Mutational analysis of a minibinder against a Yersinia lipocalin-like domain-containing protein

Target sequence: MLQDGSVSFPMGEKVSGRIHYKKNGTMAAQLYTTERRDFASLDWLEGSDAEMKSAFESALCYFGRYQINEEKQSITHIVEGGLFPNWVGTQMVRYYEFEKDRLILRTPTMPMNNIGQVGVLIWAKIF

Starting 64-residue minibinder: QYSIENNTFEASPPSGAIFAFIRVPPGMKKKEYKKIIKKLVKKADRRAKEARKKKKKKKKKKKH

Backbone model:
Amino acid sequence: MLQDGSVSFPMGEKVSGRIHYKKNGTMAAQLYTTERRDFASLDWLEGSDAEMKSAFESALCYFGRYQINEEKQSITHIVEGGLFPNWVGTQMVRYYEFEKDRLILRTPTMPMNNIGQVGVLIWAKIF
Amino acid sequence: QYSIENNTFEASPPSGAIFAFIRVPPGMKKKEYKKIIKKLVKKADRRAKEARKKKKKKKKKKKH
Repeated sequence: MLQDGSVSFPMGEKVSGRIHYKKNGTMAAQLYTTERRDFASLDWLEGSDAEMKSAFESALCYFGRYQINEEKQSITHIVEGGLFPNWVGTQMVRYYEFEKDRLILRTPTMPMNNIGQVGVLIWAKIF
Repeated sequence: QYSIENNTFEASPPSGAIFAFIRVPPGMKKKEYKKIIKKLVKKADRRAKEARKKKKKKKKKKKH
């Protein structure tokens, strides 16, 4: 039985960002393609359509609250605000594992054109 | 051992962090795509090592 298992990088192969989980139950996540182009204008609000689209497509960021289920090894992100407005007010489940010093977050399997897809984000520890 | 609560995790250079999608056809078991994830972790470690080397060389050139 043949399994696909192919890998793609929706934001390119190099990303940068941070994810914080605070003791008070809040979280914030930011992820950016590492090599993002500057806008031609120094005015933050004067990007061309192409520049703004590129900036939007190279960023994922949101904040909110979180709940951990240790039995399932999952974190639910309860989104209060973010770049993509459709996520505000939603809950997003992430399964977590540790490999050495890295945190690995993965999505549930998501259908896409009759093919399942899992998103994986491999972080590094921080102090 | 590490925990989630009260921690910060980074994807900045030289961390070598990775964001990827894995195609998981029906019937593919968790064990199978966990193997792929382990390969990605090795890739992340290699990138982090390479990025630290480049950063050290850049600091040396600046400080002449």

The site lay mainly along the target's β-strands. The binder's first strand paired with the target backbone around Gly17 to Tyr21 and at Ala124, and its second paired around Gly5 to Ser8 and Gly116 to Ile122. Its helix lay over target Phe9, Ile104 and Val120, near several charged residues.

All structures and binding outcomes described here were computed, and none was measured. Each trial mutated the running best, initially the starting design. Mutated residues always belong to the binder, and their contact partners to the target.

Trial 1 changed Ala17 to Val and Ile37 to Lys. Ala17 had only grazed the target, whereas Ile37 rested on Ile104 and Val120. The variant scored below the running best. Val17 met target Val15, and Lys37 formed salt bridges with Glu97 and Glu99 but left Val120. Those ion pairs may not have repaid the lost hydrophobic packing.

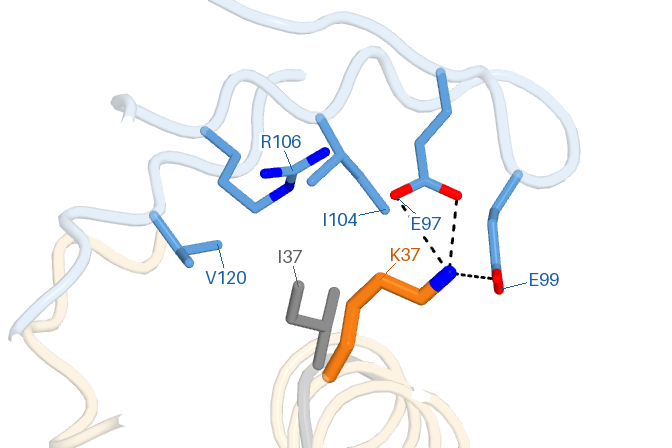
Ile37 to Lys, with the old side chain gray, the new one orange, and target Glu97, Glu99, Ile104, Arg106 and Val120 blue. Throughout, dashed lines are the polar contacts of just the one model drawn; a bond that most other predictions lack is treated as absent in the text.

Trial 2 combined Phe9 to Ala with Leu40 to Phe. Binder Phe9 had sat among target Ile19, Tyr21, Phe98, Leu103 and Trp123, while Leu40 touched the target's own Phe9. The pair was predicted to diminish binding. Ala9 kept its backbone hydrogen bond but packed only against Leu103 and Trp123. It probably left a hollow that Phe40, despite additionally reaching target Val7 and Ile122, could not offset.

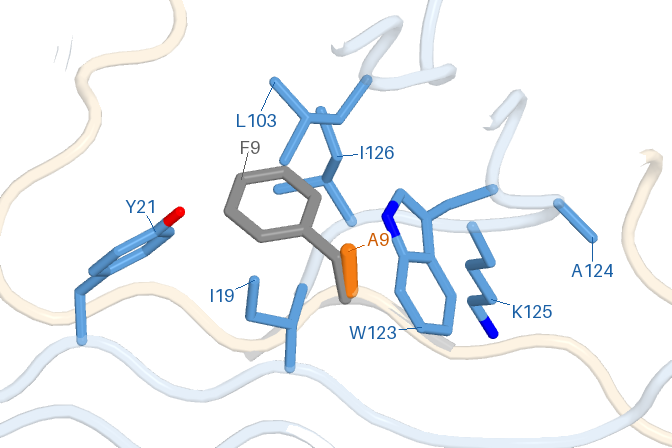
Binder Phe9 to Ala, among target Ile19, Tyr21, Leu103 and Trp123.

Trial 3 introduced Glu10 to His, Glu32 to Tyr and Ala44 to Leu. Glu10 had paired with target Ala124 and touched Ile126, Glu32 had no stable partner, and the Ala44 backbone bonded to Arg102. Predicted binding was about unchanged. His10 added target Arg18, Leu44 lay against Arg102 and Ile122, and Tyr32 stayed free. Binder Ala11 lost contacts with target Ser16 and Gly17, perhaps cancelling the gains.

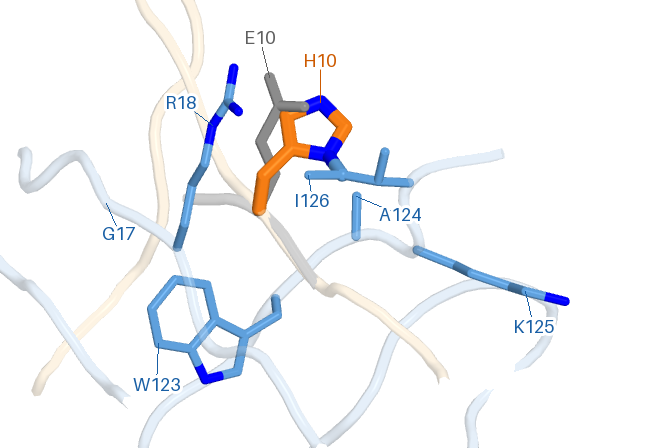
Glu10 to His, beside target Arg18, Ala124 and Ile126.

Trial 4 changed Ser3, which brushed target Phe98, to Asn, and Glu10, which contacted Ala124 and Ile126, to Ser. The variant scored about level with the running best and was not kept. Both new residues reproduced the old contacts, suggesting that the glutamate's charge contributed little.

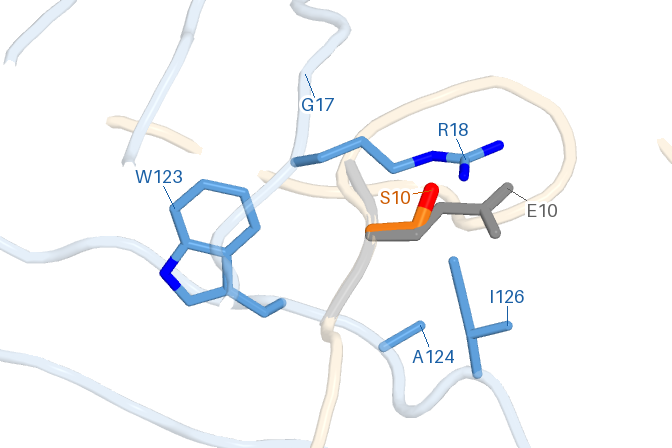
Glu10 to Ser, beside target Arg18, Ala124 and Ile126.

Trial 5 made Glu32 to Leu and Ala44 to Pro. Of the old residues only Ala44 had a steady partner, target Arg102. The result was a poorer predicted binder. Leu32 skimmed target Asp4, and Pro44 lost the Arg102 hydrogen bond. Since leucine had been tolerated at position 44, the likely cause was proline's tendency to distort a helix.

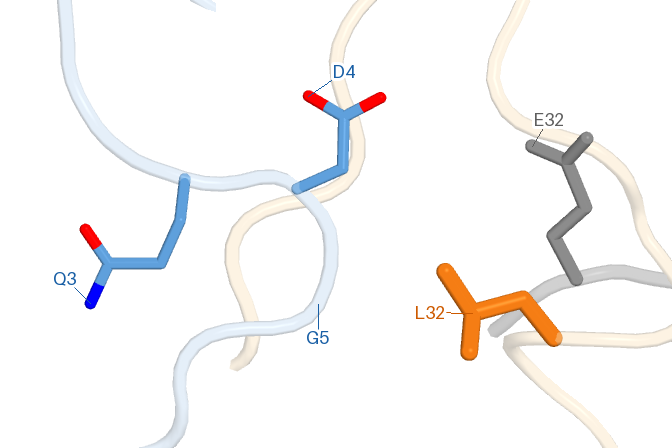
Glu32 to Leu, near target Gln3, Asp4 and Gly5.

Trial 6 combined Ile4 to Val, Ala20 to Leu and Ile37 to Trp. Ile4 had occupied a patch including target Tyr21, Ile75, Tyr96 and Phe98; Ala20 touched Phe9 and paired with Val120; Ile37 covered Ile104 and Val120. The design scored below the running best. Val4 no longer reached Tyr96, although Leu20 added Val7 and Trp37 added Arg106 and Ile122. Either an underfilled patch or crowding by the larger residues could have been responsible.

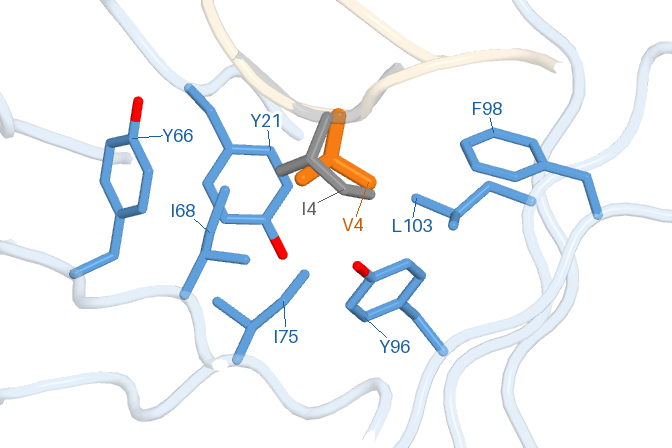
Ile4 to Val, among target Tyr21, Ile68, Ile75, Tyr96 and Phe98.

Trial 7 changed Ala11 to Tyr and Arg23 to His. Ala11 had nestled against target Ser16, Gly17 and Trp123, and Arg23 paired with Gly5 and Ser6 while touching Ile115. The mutations were predicted to diminish binding. His23 kept those contacts and added the target's N-terminal residues, but Tyr11 retained only a backbone bond to Gly17. Its ring was probably too large for the space alanine had filled.

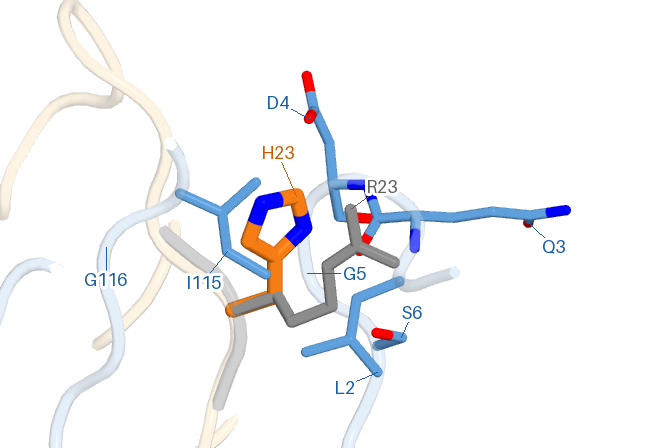
Arg23 to His, with target Leu2, Gln3, Asp4 and Ile115.

Trial 8 introduced Ala20 to Met, Phe21 to His and Pro26 to Asn. Ala20 had faced target Phe9, Phe21 paired with Ser8 and lay on Pro10, Gln117 and Gly119, and Pro26 had no lasting contact. The variant scored far below the running best. It could not be placed reliably on the target, so its contacts were unknown. Added bulk and polarity may have upset the second strand's pairing.

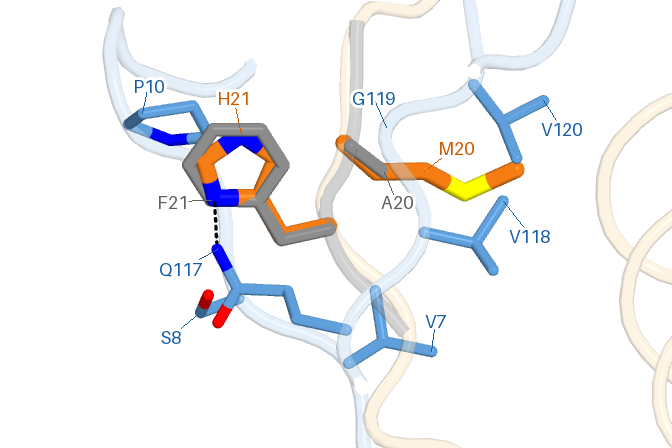
Phe21 to His and Ala20 to Met, with target Ser8, Pro10, Gln117 and Val120.

Trial 9 changed Ala20, which contacted target Phe9 and Val120, to Asn, and Pro25, which touched Asp4, to Ala. This gave a poorer predicted binder. Asn20 made only glancing contacts and lost the backbone bond to Val120, while Ala25 had no steady partner. A polar amide seemed ill suited to the hydrophobic surroundings of position 20.

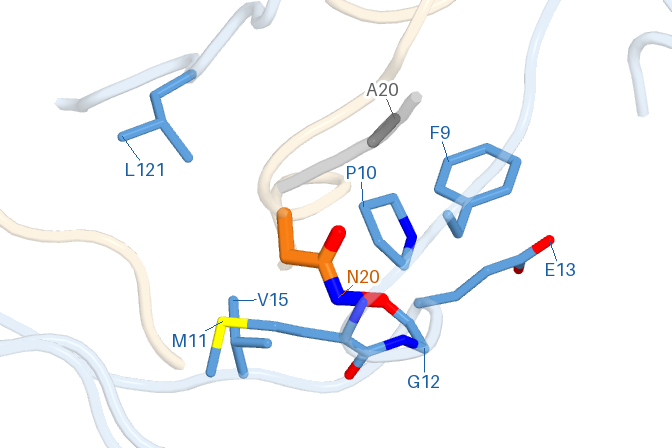
Ala20 to Asn, with the old binder laid onto the new pose, near target Phe9, Pro10 and Met11.

Trial 10 paired Phe9 to Trp with His64 to Asn. Binder Phe9 had occupied the pocket lined by target Ile19, Tyr21, Phe98, Leu103 and Trp123, and His64 was free. The variant scored above the running best and replaced it. Trp9 gave up Tyr21 but added Arg102, Ala124 and Lys125. As Asn64 also stayed free, fuller occupation of the pocket was the likely reason, consistent with the loss seen with alanine.

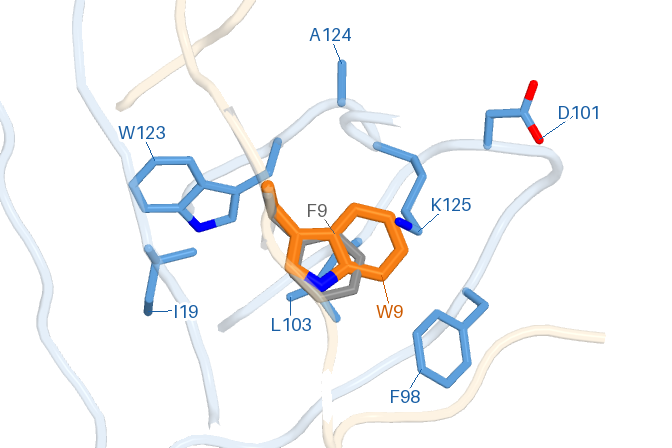
Binder Phe9 to Trp, among target Ile19, Phe98, Leu103, Trp123 and Lys125.

Trial 11 made Phe19 to Val and Ile22 to Met. Phe19 had reached target Pro10, Met11, Leu31, Leu60 and Leu121, and Ile22 touched Gly5 and Val120. The changes were predicted to diminish binding. Val19 touched only Val15 and Leu31, and Met22 lost Gly5. Valine was probably too short to span this hydrophobic pocket.

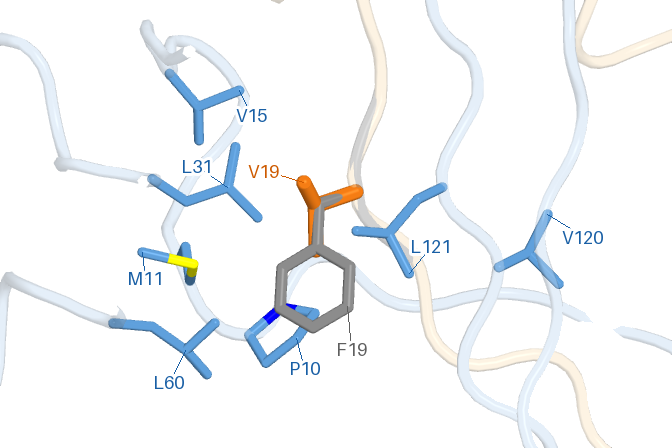
Phe19 to Val, among target Pro10, Met11, Leu31, Leu60 and Leu121.

Trial 12 combined Ala20 to Val, Ile22 to Ser and Asp45 to Trp. Ala20 had lain against target Phe9, Ile22 against Gly5 and Val120, and Asp45 formed a salt bridge with Arg102. The design was a far poorer predicted binder, with no trustworthy arrangement on the target. Crowding at position 20, lost hydrophobic surface at 22 and removal of the charge at 45 were all plausible causes.

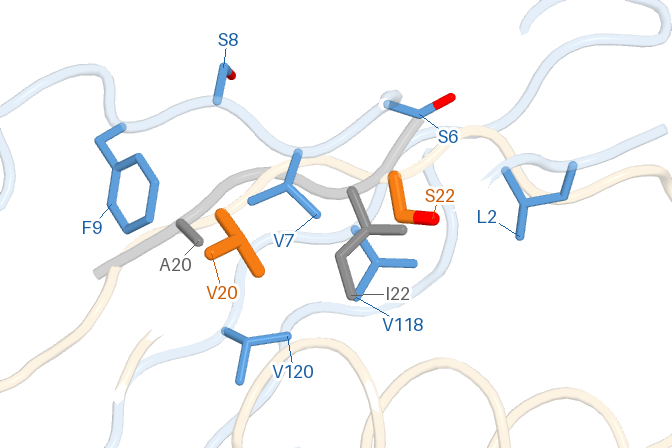
Ala20 to Val and Ile22 to Ser, with target Val7, Phe9, Val118 and Val120.

Trial 13 introduced Asn7 to Lys, Phe19 to Ser and Arg47 to Met. Asn7 had hydrogen-bonded to target Tyr21 and Lys125, Phe19 filled the pocket around Leu31, and Arg47 formed a salt bridge with Glu13. The variant scored far below the running best. Lys7 placed a positive charge beside Lys125, Ser19 touched only Val15, and Met47 exchanged Glu13 for Lys14. An emptied pocket and poorer electrostatics probably compounded each other.

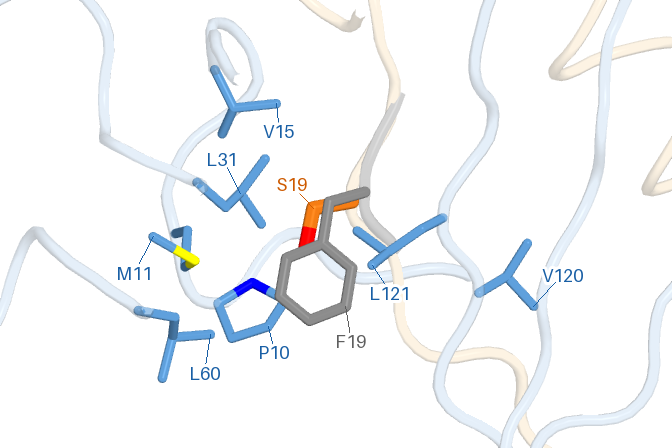
Phe19 to Ser, among target Met11, Val15, Leu31, Leu60 and Leu121.

Trial 14 changed Asn6 to Gly, Glu10 to Tyr and Pro25 to Ala. Asn6 had contacted target Tyr21 and Lys23, Glu10 met Ala124 and Ile126, and Pro25 touched Asp4. The set was predicted to boost binding and was carried forward. Gly6 kept its backbone bond to Tyr21, Ala25 still touched Asp4, and Tyr10 lay along Ala124, Lys125 and Ile126. That broader packing may have helped, though no mutation was isolated. The tolerance of Ala25 here also pointed to Asn20 as the liability in trial 9.

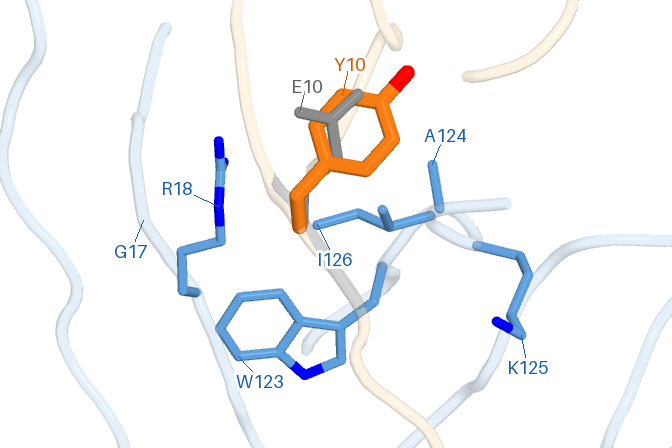
Glu10 to Tyr, beside target Arg18, Ala124, Lys125 and Ile126.

Trial 15 made Lys34 to Leu and Lys54 to Ala. Lys34 had formed a salt bridge with target Glu97 but sat near the like-charged Arg106, and Lys54 by then had no steady partner. The variant was a better predicted binder and became the running best. Leu34 packed against Arg106, as binder Ile37 now did, while Ala54 stayed free. Replacing repulsion with nonpolar contact apparently outweighed the lost salt bridge.

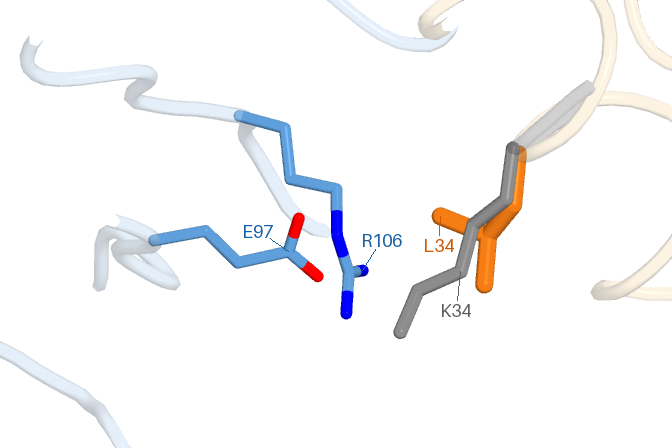
Lys34 to Leu, with target Glu97 and Arg106.

Trial 16 combined Pro14 to Glu with Arg47 to Lys. Pro14 had made no persistent contact, and Arg47 held target Glu13 through a salt bridge and a hydrogen bond to its backbone. The design scored above the running best and was kept. Glu14 remained free, and Lys47 retained only the hydrogen bond. Elsewhere, binder Tyr10 gained target Phe127 and binder Lys43 gained target Phe9, but the mutated residues' own contacts did not explain the result.

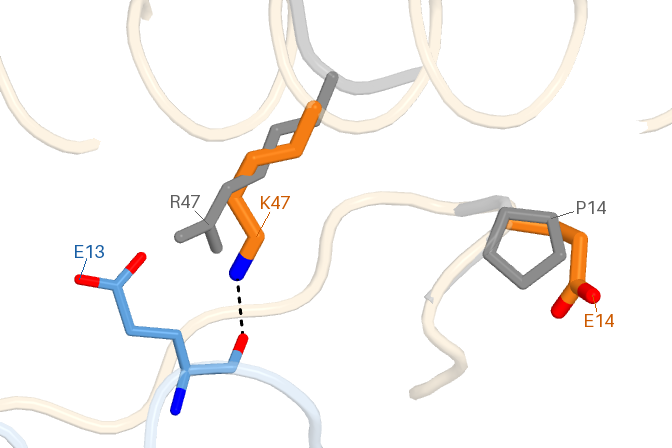
Arg47 to Lys and Pro14 to Glu, with target Glu13.

The trial 16 design was the best overall and a far better predicted binder than the start. It carried Asn6 to Gly, Phe9 to Trp, Glu10 to Tyr, Pro14 to Glu, Pro25 to Ala, Lys34 to Leu, Arg47 to Lys, Lys54 to Ala and His64 to Asn, and its interface was modelled with confidence.

Final sequence: QYSIEGNTWYASPESGAIFAFIRVAPGMKKKEYLKIIKKLVKKADRKAKEARKAKKKKKKKKKN

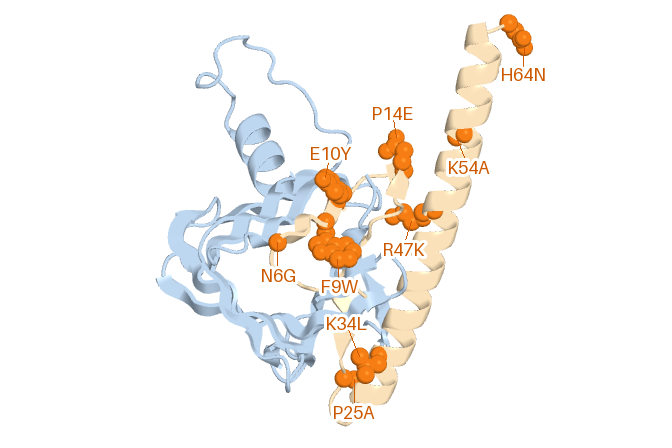
The final complex, with the target pale blue, the binder pale orange and side chains that differ from the start as orange spheres.

Because mutations were always made in groups, preferences at single positions remained inferences. The predictions favored a binder with two strands paired to the target's backbone, each anchored by a large aromatic residue: tryptophan at position 9, against target Ile19, Phe98, Leu103 and Trp123, and phenylalanine at 19, against Met11, Leu31, Leu60 and Leu121. They also favored tyrosine at binder position 10, along the target's C-terminal residues, and retention of binder Ile4, Phe21 and Ile22. On the helix, aliphatic side chains at 34 and 37 suited the surface around target Arg106 and Val120, while binder Lys43 and Asp45 complemented target Glu13 and Arg102.

The predictions disfavored shrinking either aromatic anchor, putting proline within the helix, or placing lysine beside target Arg106 or Lys125. They also favored leaving alanine at binder positions 11 and 20, where the strands lay close to the target and every variant with a larger side chain scored lower.